Substitutions in a nanobody against a bacterial DUF5615 domain-containing protein

The target, a DUF5615 domain-containing protein: MSAARLYVDEDVHSAVAAQLRRRGYDVTSAGESGNLGASDGAQLEFAAFQGRAILTFNVGDFCRLHTEYIRTGREHCGVIVSDQVPIGEVVKRCVRLLSTLTADELRGDTQFLGSWR

The starting nanobody, numbered sequentially along its chain: QVQLQESGGGLVQAGGSLRLSCAAAGRTSGINAMGWFRQAPGKEREFVGTMDWGGGSTYYADSVKGRFIISRDNAKNTVYLQMNSLKPEDTAVYYCAALMRLGSGSIFRTYWGQGTQVTVSS

Co-folded model of the target and the binder:
Amino acid sequence: MSAARLYVDEDVHSAVAAQLRRRGYDVTSAGESGNLGASDGAQLEFAAFQGRAILTFNVGDFCRLHTEYIRTGREHCGVIVSDQVPIGEVVKRCVRLLSTLTADELRGDTQFLGSWR
Amino acid sequence: QVQLQESGGGLVQAGGSLRLSCAAAGRTSGINAMGWFRQAPGKEREFVGTMDWGGGSTYYADSVKGRFIISRDNAKNTVYLQMNSLKPEDTAVYYCAALMRLGSGSIFRTYWGQGTQVTVSS
Repeated sequence: MSAARLYVDEDVHSAVAAQLRRRGYDVTSAGESGNLGASDGAQLEFAAFQGRAILTFNVGDFCRLHTEYIRTGREHCGVIVSDQVPIGEVVKRCVRLLSTLTADELRGDTQFLGSWR
Repeated sequence: QVQLQESGGGLVQAGGSLRLSCAAAGRTSGINAMGWFRQAPGKEREFVGTMDWGGGSTYYADSVKGRFIISRDNAKNTVYLQMNSLKPEDTAVYYCAALMRLGSGSIFRTYWGQGTQVTVSS
């Protein structure tokens, strides 16, 4: 079983990616990938192409994109949505999620980071 | 449209090596990245590895790190997958994929090849 790999959307503070990487997780960000300003759909397609789940604060758009992927027979590697909470809380919840769910369990699914307090 | 043609699949014994090729033809402008996915019988297609087209950075699934190497030939618009130390669990159809930047560059779309079978016998 392999741990999920993560792509941090541009609306999430860049320090989240750095702090998760320090804890040994494979994480990249929209800024590091040259994708600042790309549409939410492009962010998800890019993350999926790299085999990464996406972490985002844009709950509505990514829940809509998930539904579109299902309806059109396309698959992503996981969508993790969160309300805006302090950086330390985002990191803590991500560690709980990533230490509990495998990449396979996250594939094609949506997770609410608030459930991982 | 970009067209992707895989080749190099086949039957190989465990511990052996195999090299897959994927040539991009047709509309090749706008390639953002190319890479490989695989699908074993009864399983969903899974990420194997990709190469960013601008800088050439590579990314691999944990299950293949250290054994598989992605490279390219710029003159031929071709990406390769060198598969070493093959295991029976590597048996799958291997798909080439290209991430294409469309329009003004704000839209990405993934295009797929037809796949090539790799079978690793014990």

All structures and changes in binding described here are computed predictions, not measurements.

Is complex formation favoured or disfavoured by changing the binder's Ile107 to Phe? Disfavoured, by prediction. This CDR3 residue only grazes the target's Ala42, and the larger ring merely brushes Ala42 and Ser39. The binder's Asp62 gains a hydrogen bond to the target's Ser2, so the contacts do not explain the decline. The starting design remains the current lead.

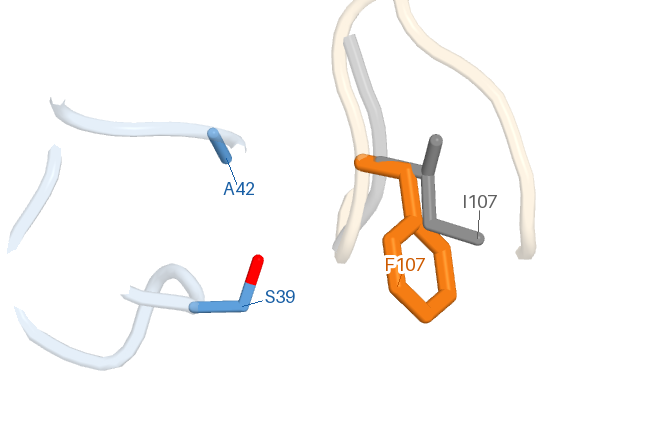
Ile107 to Phe near the target's Ser39 and Ala42, with the old side chain gray, the new one orange and target residues blue. Only one of the repeated predictions is pictured each time, with dashes for its possible hydrogen bonds; the text follows the consensus of the predictions, so the two can differ.

Is Thr110 to Gln, in CDR3, likely to make the binder stickier? No, likely less sticky. Threonine hydrogen-bonds to the target's Glu45 through both backbone and side chain, and rests against Phe49. Glutamine yields no reliable model of the complex, perhaps because its polar group reaches too far to keep that arrangement.

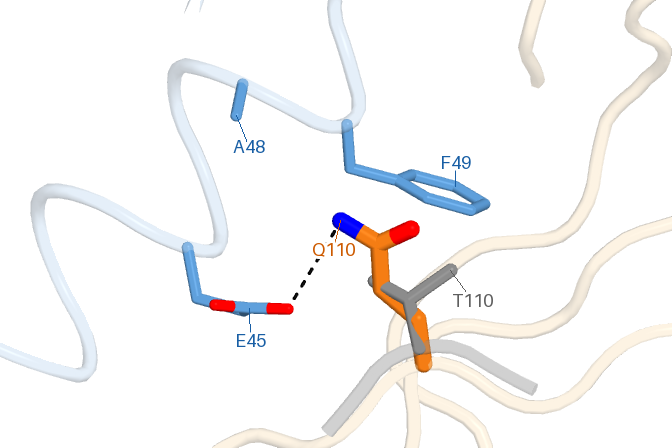
Thr110 to Gln with the target's Glu45, Ala48 and Phe49.

How would you describe the impact on binding of Thr50 to Val together with Thr110 to Phe? Strongly negative, most likely. Both threonines, in CDR2 and CDR3 respectively, lie against the target's Phe49, and the new design has no dependable pose. Each substitution removes a hydroxyl, including the one that bonds to the target's Glu45, but their effects cannot be separated.

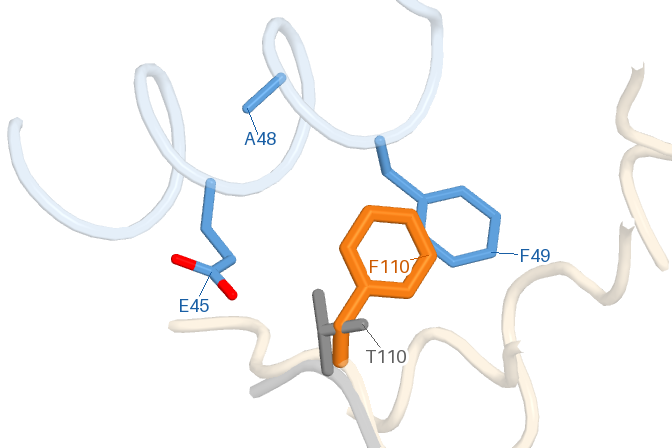
Thr110 to Phe, laid onto the earlier design's pose, with the target's Glu45, Ala48 and Phe49.

Does Asp52 to Lys, in CDR2, disrupt association with the target? Yes, severely, in the prediction. Aspartate only skims the target's Gln50, yet with lysine the binder cannot be placed with confidence. A long, positive side chain may be a poor match for this spot.

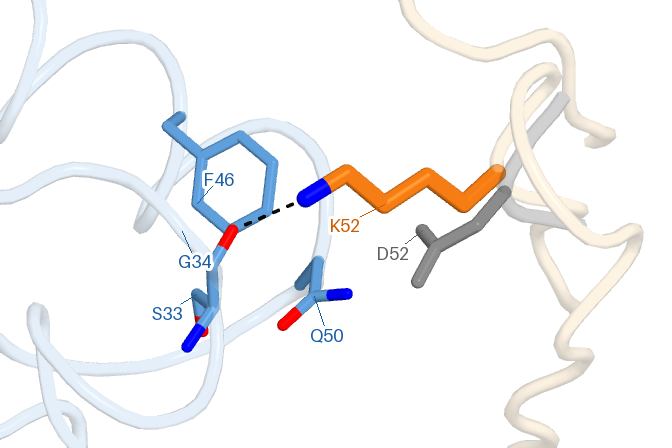
Asp52 to Lys with the target's Ser33, Gly34, Phe46 and Gln50.

Does Gly35 to Ser, in CDR1, make the binder stick better? No, predicted binding is far worse. Glycine sits just within reach of the target's Phe49, and serine gives no trustworthy complex. Having no side chain, glycine may leave room that the target's ring needs.

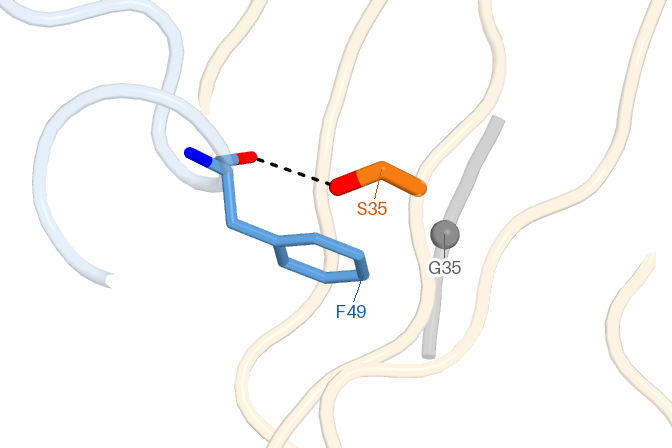
Gly35 to Ser with the target's Phe49.

Would Thr50 to Ile with Arg109 to Tyr make the binder better? Probably not; it looks far worse. Thr50 leans on the target's Phe49, while Arg109 in CDR3 lies near the target's similarly charged Arg74. Removing that repulsion could help in principle, but no convincing pose emerges, and either substitution could be responsible.

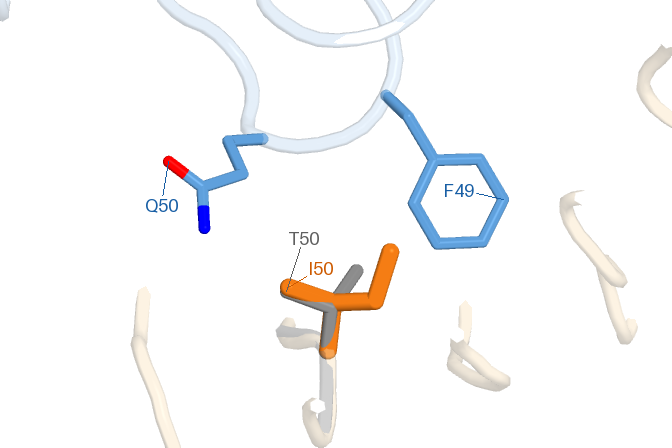
Thr50 to Ile, laid onto the earlier design's pose, with the target's Phe49 and Gln50.

Is complex formation favoured or disfavoured by Ile107 to Thr? Neither; the prediction is about the same. Threonine grazes the target's Ala42 just as isoleucine does, which suggests that this position contributes little hydrophobic contact. The current lead keeps its isoleucine.

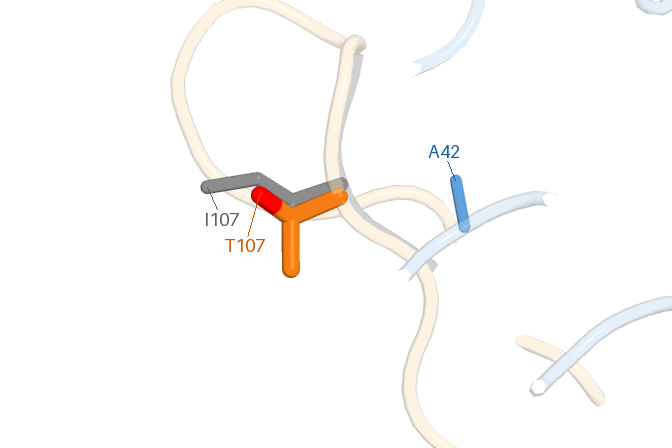
Ile107 to Thr with the target's Ala42.

Are Ala33 to Pro and Asp52 to Ala together likely to make the binder stickier? No, likely much less sticky. Ala33 in CDR1 nestles against the target's Phe49, Asp52 skims Gln50, and the altered binder finds no clear placement. Proline could distort the backbone, and alanine removes a carboxylate; either might matter.

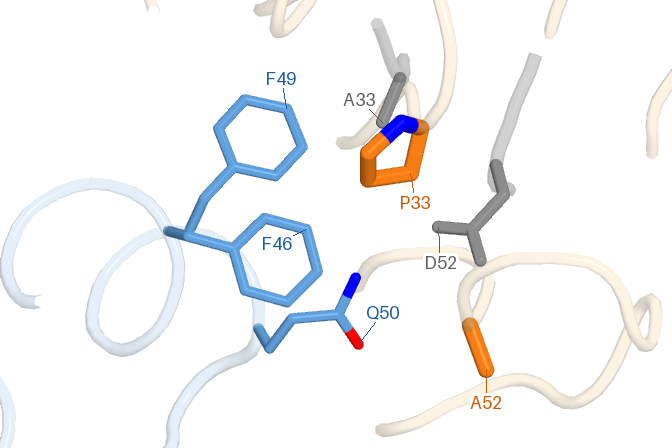
Ala33 to Pro and Asp52 to Ala with the target's Phe46, Phe49 and Gln50.

What is the impact on binding of Asn32 to Ser combined with Leu99 to Asn? Strongly negative, most likely. Asn32 in CDR1 lightly touches the target's Phe46, and Leu99 in CDR3 presses on Phe46 and Phe49. The new complex is too uncertain to read contacts from, and this design alone cannot apportion the loss.

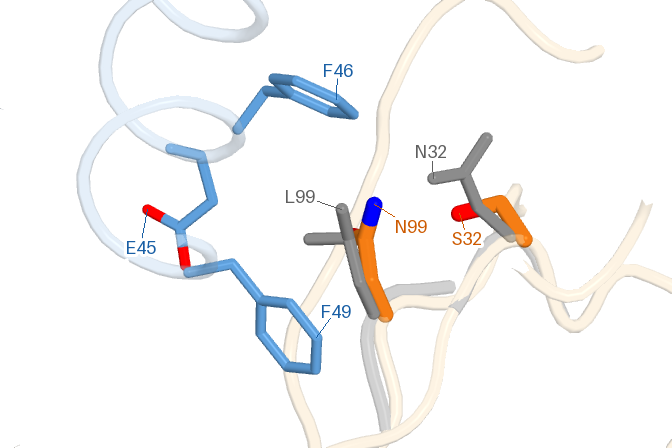
Leu99 to Asn and Asn32 to Ser, laid onto the earlier design's pose, with the target's Glu45, Phe46 and Phe49.

Does Leu99 to Tyr disrupt association with the target? Yes, it is predicted to be badly disrupted. Leucine fits against the target's Phe46 and Phe49, whereas tyrosine produces no credible pose. Aromatic rings often pair well, but there may be too little space for another here.

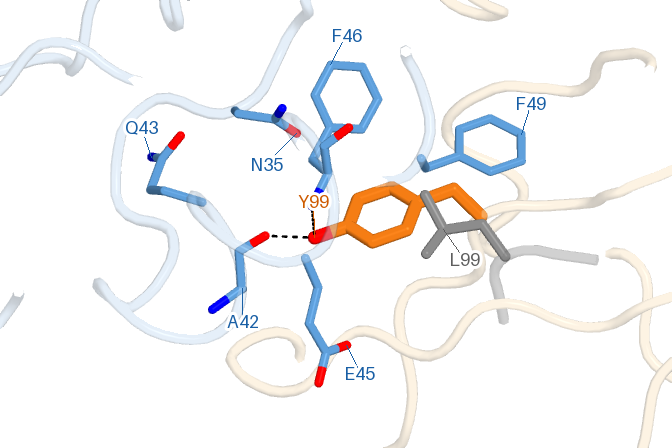
Leu99 to Tyr with the target's Asn35, Ala42, Gln43, Glu45, Phe46 and Phe49.

Does Leu99 to Asn on its own make the binder stick better? Yes, it improves predicted binding. Asparagine keeps the contact with the target's Phe49 and gives up Phe46, which the binder's Asn32 now rests against. The binder's Asp52 gains a hydrogen bond to the target's Gln50, and its Ser106 forms a backbone-to-backbone bond with the target's Ser39.

A compact polar residue may let the surrounding loops settle closer. The result also points to Ser32 as the liability in the earlier pairing. This design becomes the current lead.

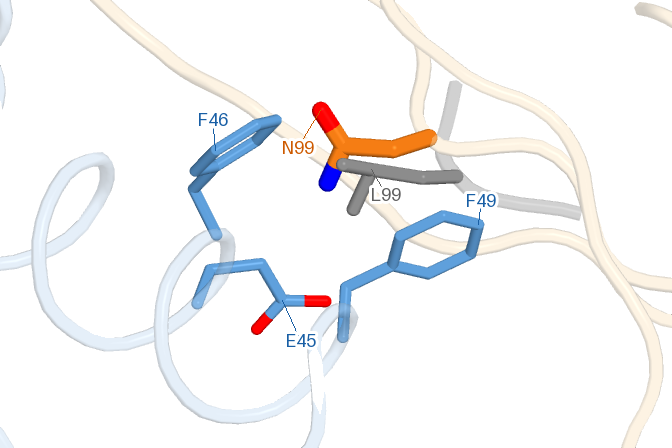
Leu99 to Asn with the target's Glu45, Phe46 and Phe49.

Would Asn99 to Ile make the binder better? Probably not; it looks worse. Isoleucine extends the contact from the target's Phe49 to Glu45 and Phe46, and the binder's Arg101 gains a hydrogen bond to the target's Asn35. These added contacts do not account for the decline, and Asn99 stays.

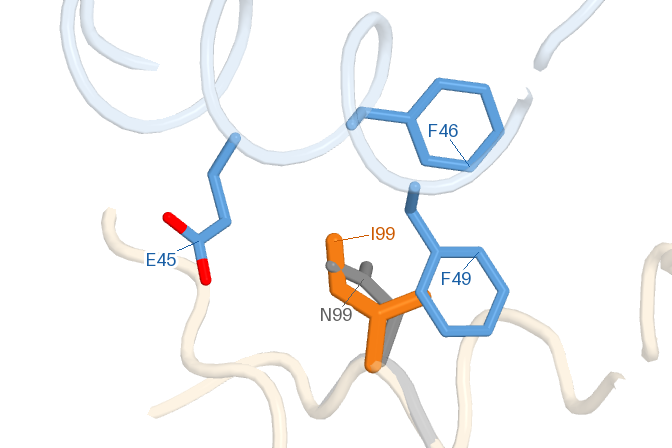
Asn99 to Ile with the target's Glu45, Phe46 and Phe49.

Is complex formation favoured or disfavoured by Asp52 to Glu? Favoured, according to the prediction. Glutamate retains the hydrogen bond to the target's Gln50 and also touches and hydrogen-bonds to Ser33. Its extra methylene seems to let the same acidic group bridge these polar residues. The current lead now carries Glu52 and Asn99.

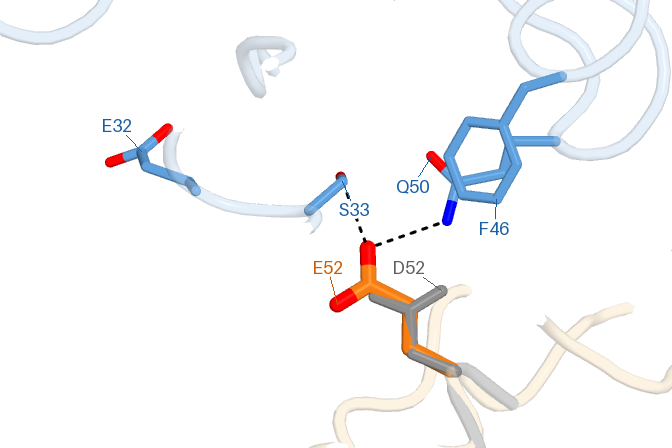
Asp52 to Glu with the target's Glu32, Ser33, Phe46 and Gln50.

Is Asn99 to Tyr likely to make the binder stickier? No, likely far less sticky. Asparagine sits against the target's Phe49, while tyrosine again leaves the pose unresolved. Crowding is a plausible cause, and having Glu52 does not rescue it.

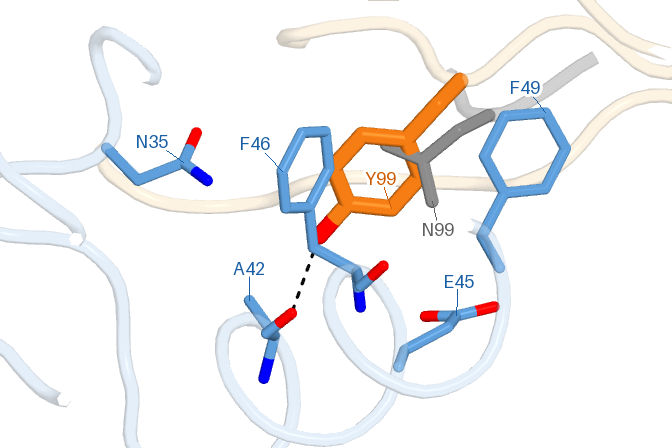
Asn99 to Tyr with the target's Asn35, Ala42, Glu45, Phe46 and Phe49.

How would you describe the impact on binding of Met34 to His with Thr110 to Tyr? Very negative, most likely. Met34 in CDR1 has only marginal contact with the target's Phe49, while Thr110 bonds to Glu45. No reliable complex results. Histidine might disturb the nanobody's core, or tyrosine might be too bulky; the pair leaves this open.

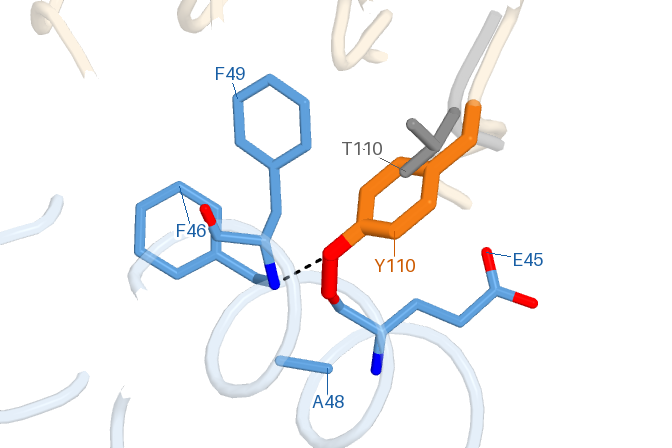
Thr110 to Tyr with the target's Glu45, Phe46, Ala48 and Phe49.

Does Asn99 to Trp disrupt association with the target? Yes, severe disruption is expected. Where asparagine meets the target's Phe49, tryptophan gives no dependable placement. As with tyrosine, the ring is probably too large for the space.

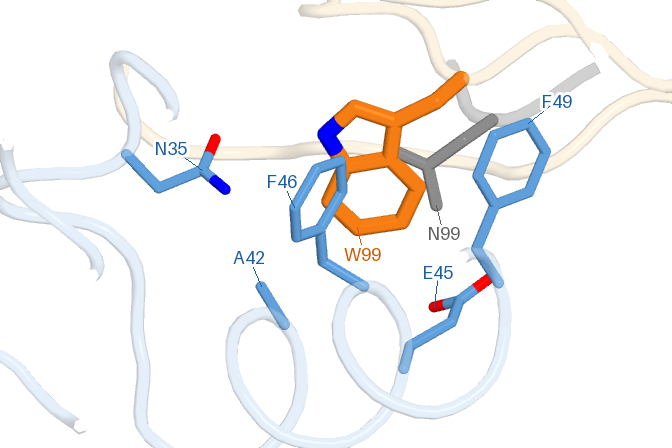
Asn99 to Trp with the target's Asn35, Ala42, Glu45, Phe46 and Phe49.

Do Ala97 to Gly and Thr110 to Ser, both in CDR3, make the binder stick better? Yes, predicted binding improves. Each removes a methyl group and draws back from the target's Phe49, while serine preserves the hydrogen bonding to Glu45. The binder's framework Trp112 now meets Phe49, its Thr50 hydrogen-bonds to Gln50, and its Glu52 reaches Phe46, although its Asp62 loses contact with the target's Ser2.

The extra room may let the target's ring seat better, but neither substitution can be credited alone. Both are carried forward.

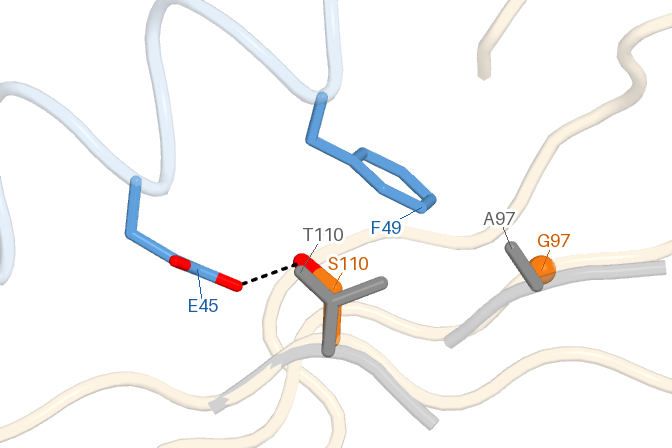
Thr110 to Ser and Ala97 to Gly with the target's Glu45 and Phe49.

The best design overall combines Asp52 to Glu, Ala97 to Gly, Leu99 to Asn and Thr110 to Ser. Its interface is modelled with confidence, and it is predicted to bind far better than the starting nanobody.

Its sequence: QVQLQESGGGLVQAGGSLRLSCAAAGRTSGINAMGWFRQAPGKEREFVGTMEWGGGSTYYADSVKGRFIISRDNAKNTVYLQMNSLKPEDTAVYYCGANMRLGSGSIFRSYWGQGTQVTVSS

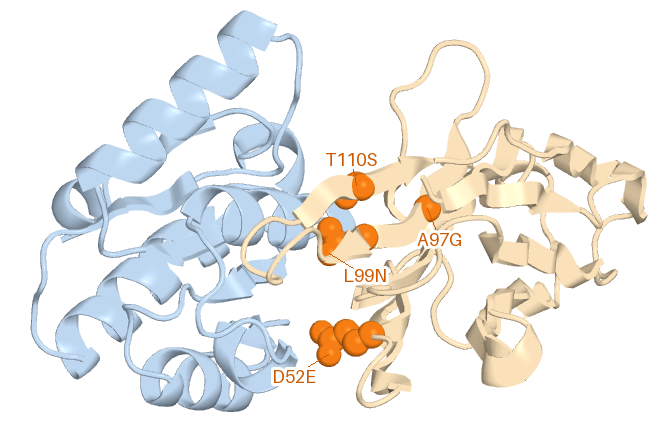
The whole final complex, with the target pale blue, the binder pale orange and side chains that differ from the start as orange spheres.

The predictions favour a binder that makes room for the target's helical Phe49. The binder's Ala33, Phe37, Thr50, Asn99 and Trp112 surround this ring, with glycines at 35 and 97 apparently leaving it space. The binder's Phe108 covers the target's Ala42, Glu45 and Phe46, and its Phe47 lies against the target's Arg5, Gln50 and Gly51.

Around that centre, the models favour polar groups of suitable reach. On the binder, these are glutamate at 52 for the target's Ser33 and Gln50, a short hydroxyl side chain at 110 for Glu45, asparagine at 32 for Asn35 and Phe46, and the backbone of Ser106 for Ser39.

They disfavour aromatic residues at binder position 99, where asparagine also outperforms leucine and isoleucine, along with serine at 35, lysine at 52, phenylalanine at 107 and glutamine at 110. Aromatics at 110 and hydrophobic replacements at 50 are also suspect, though they appear only in paired substitutions. For this target, the predictions favour a close fit and well-placed hydrogen bonds over added bulk.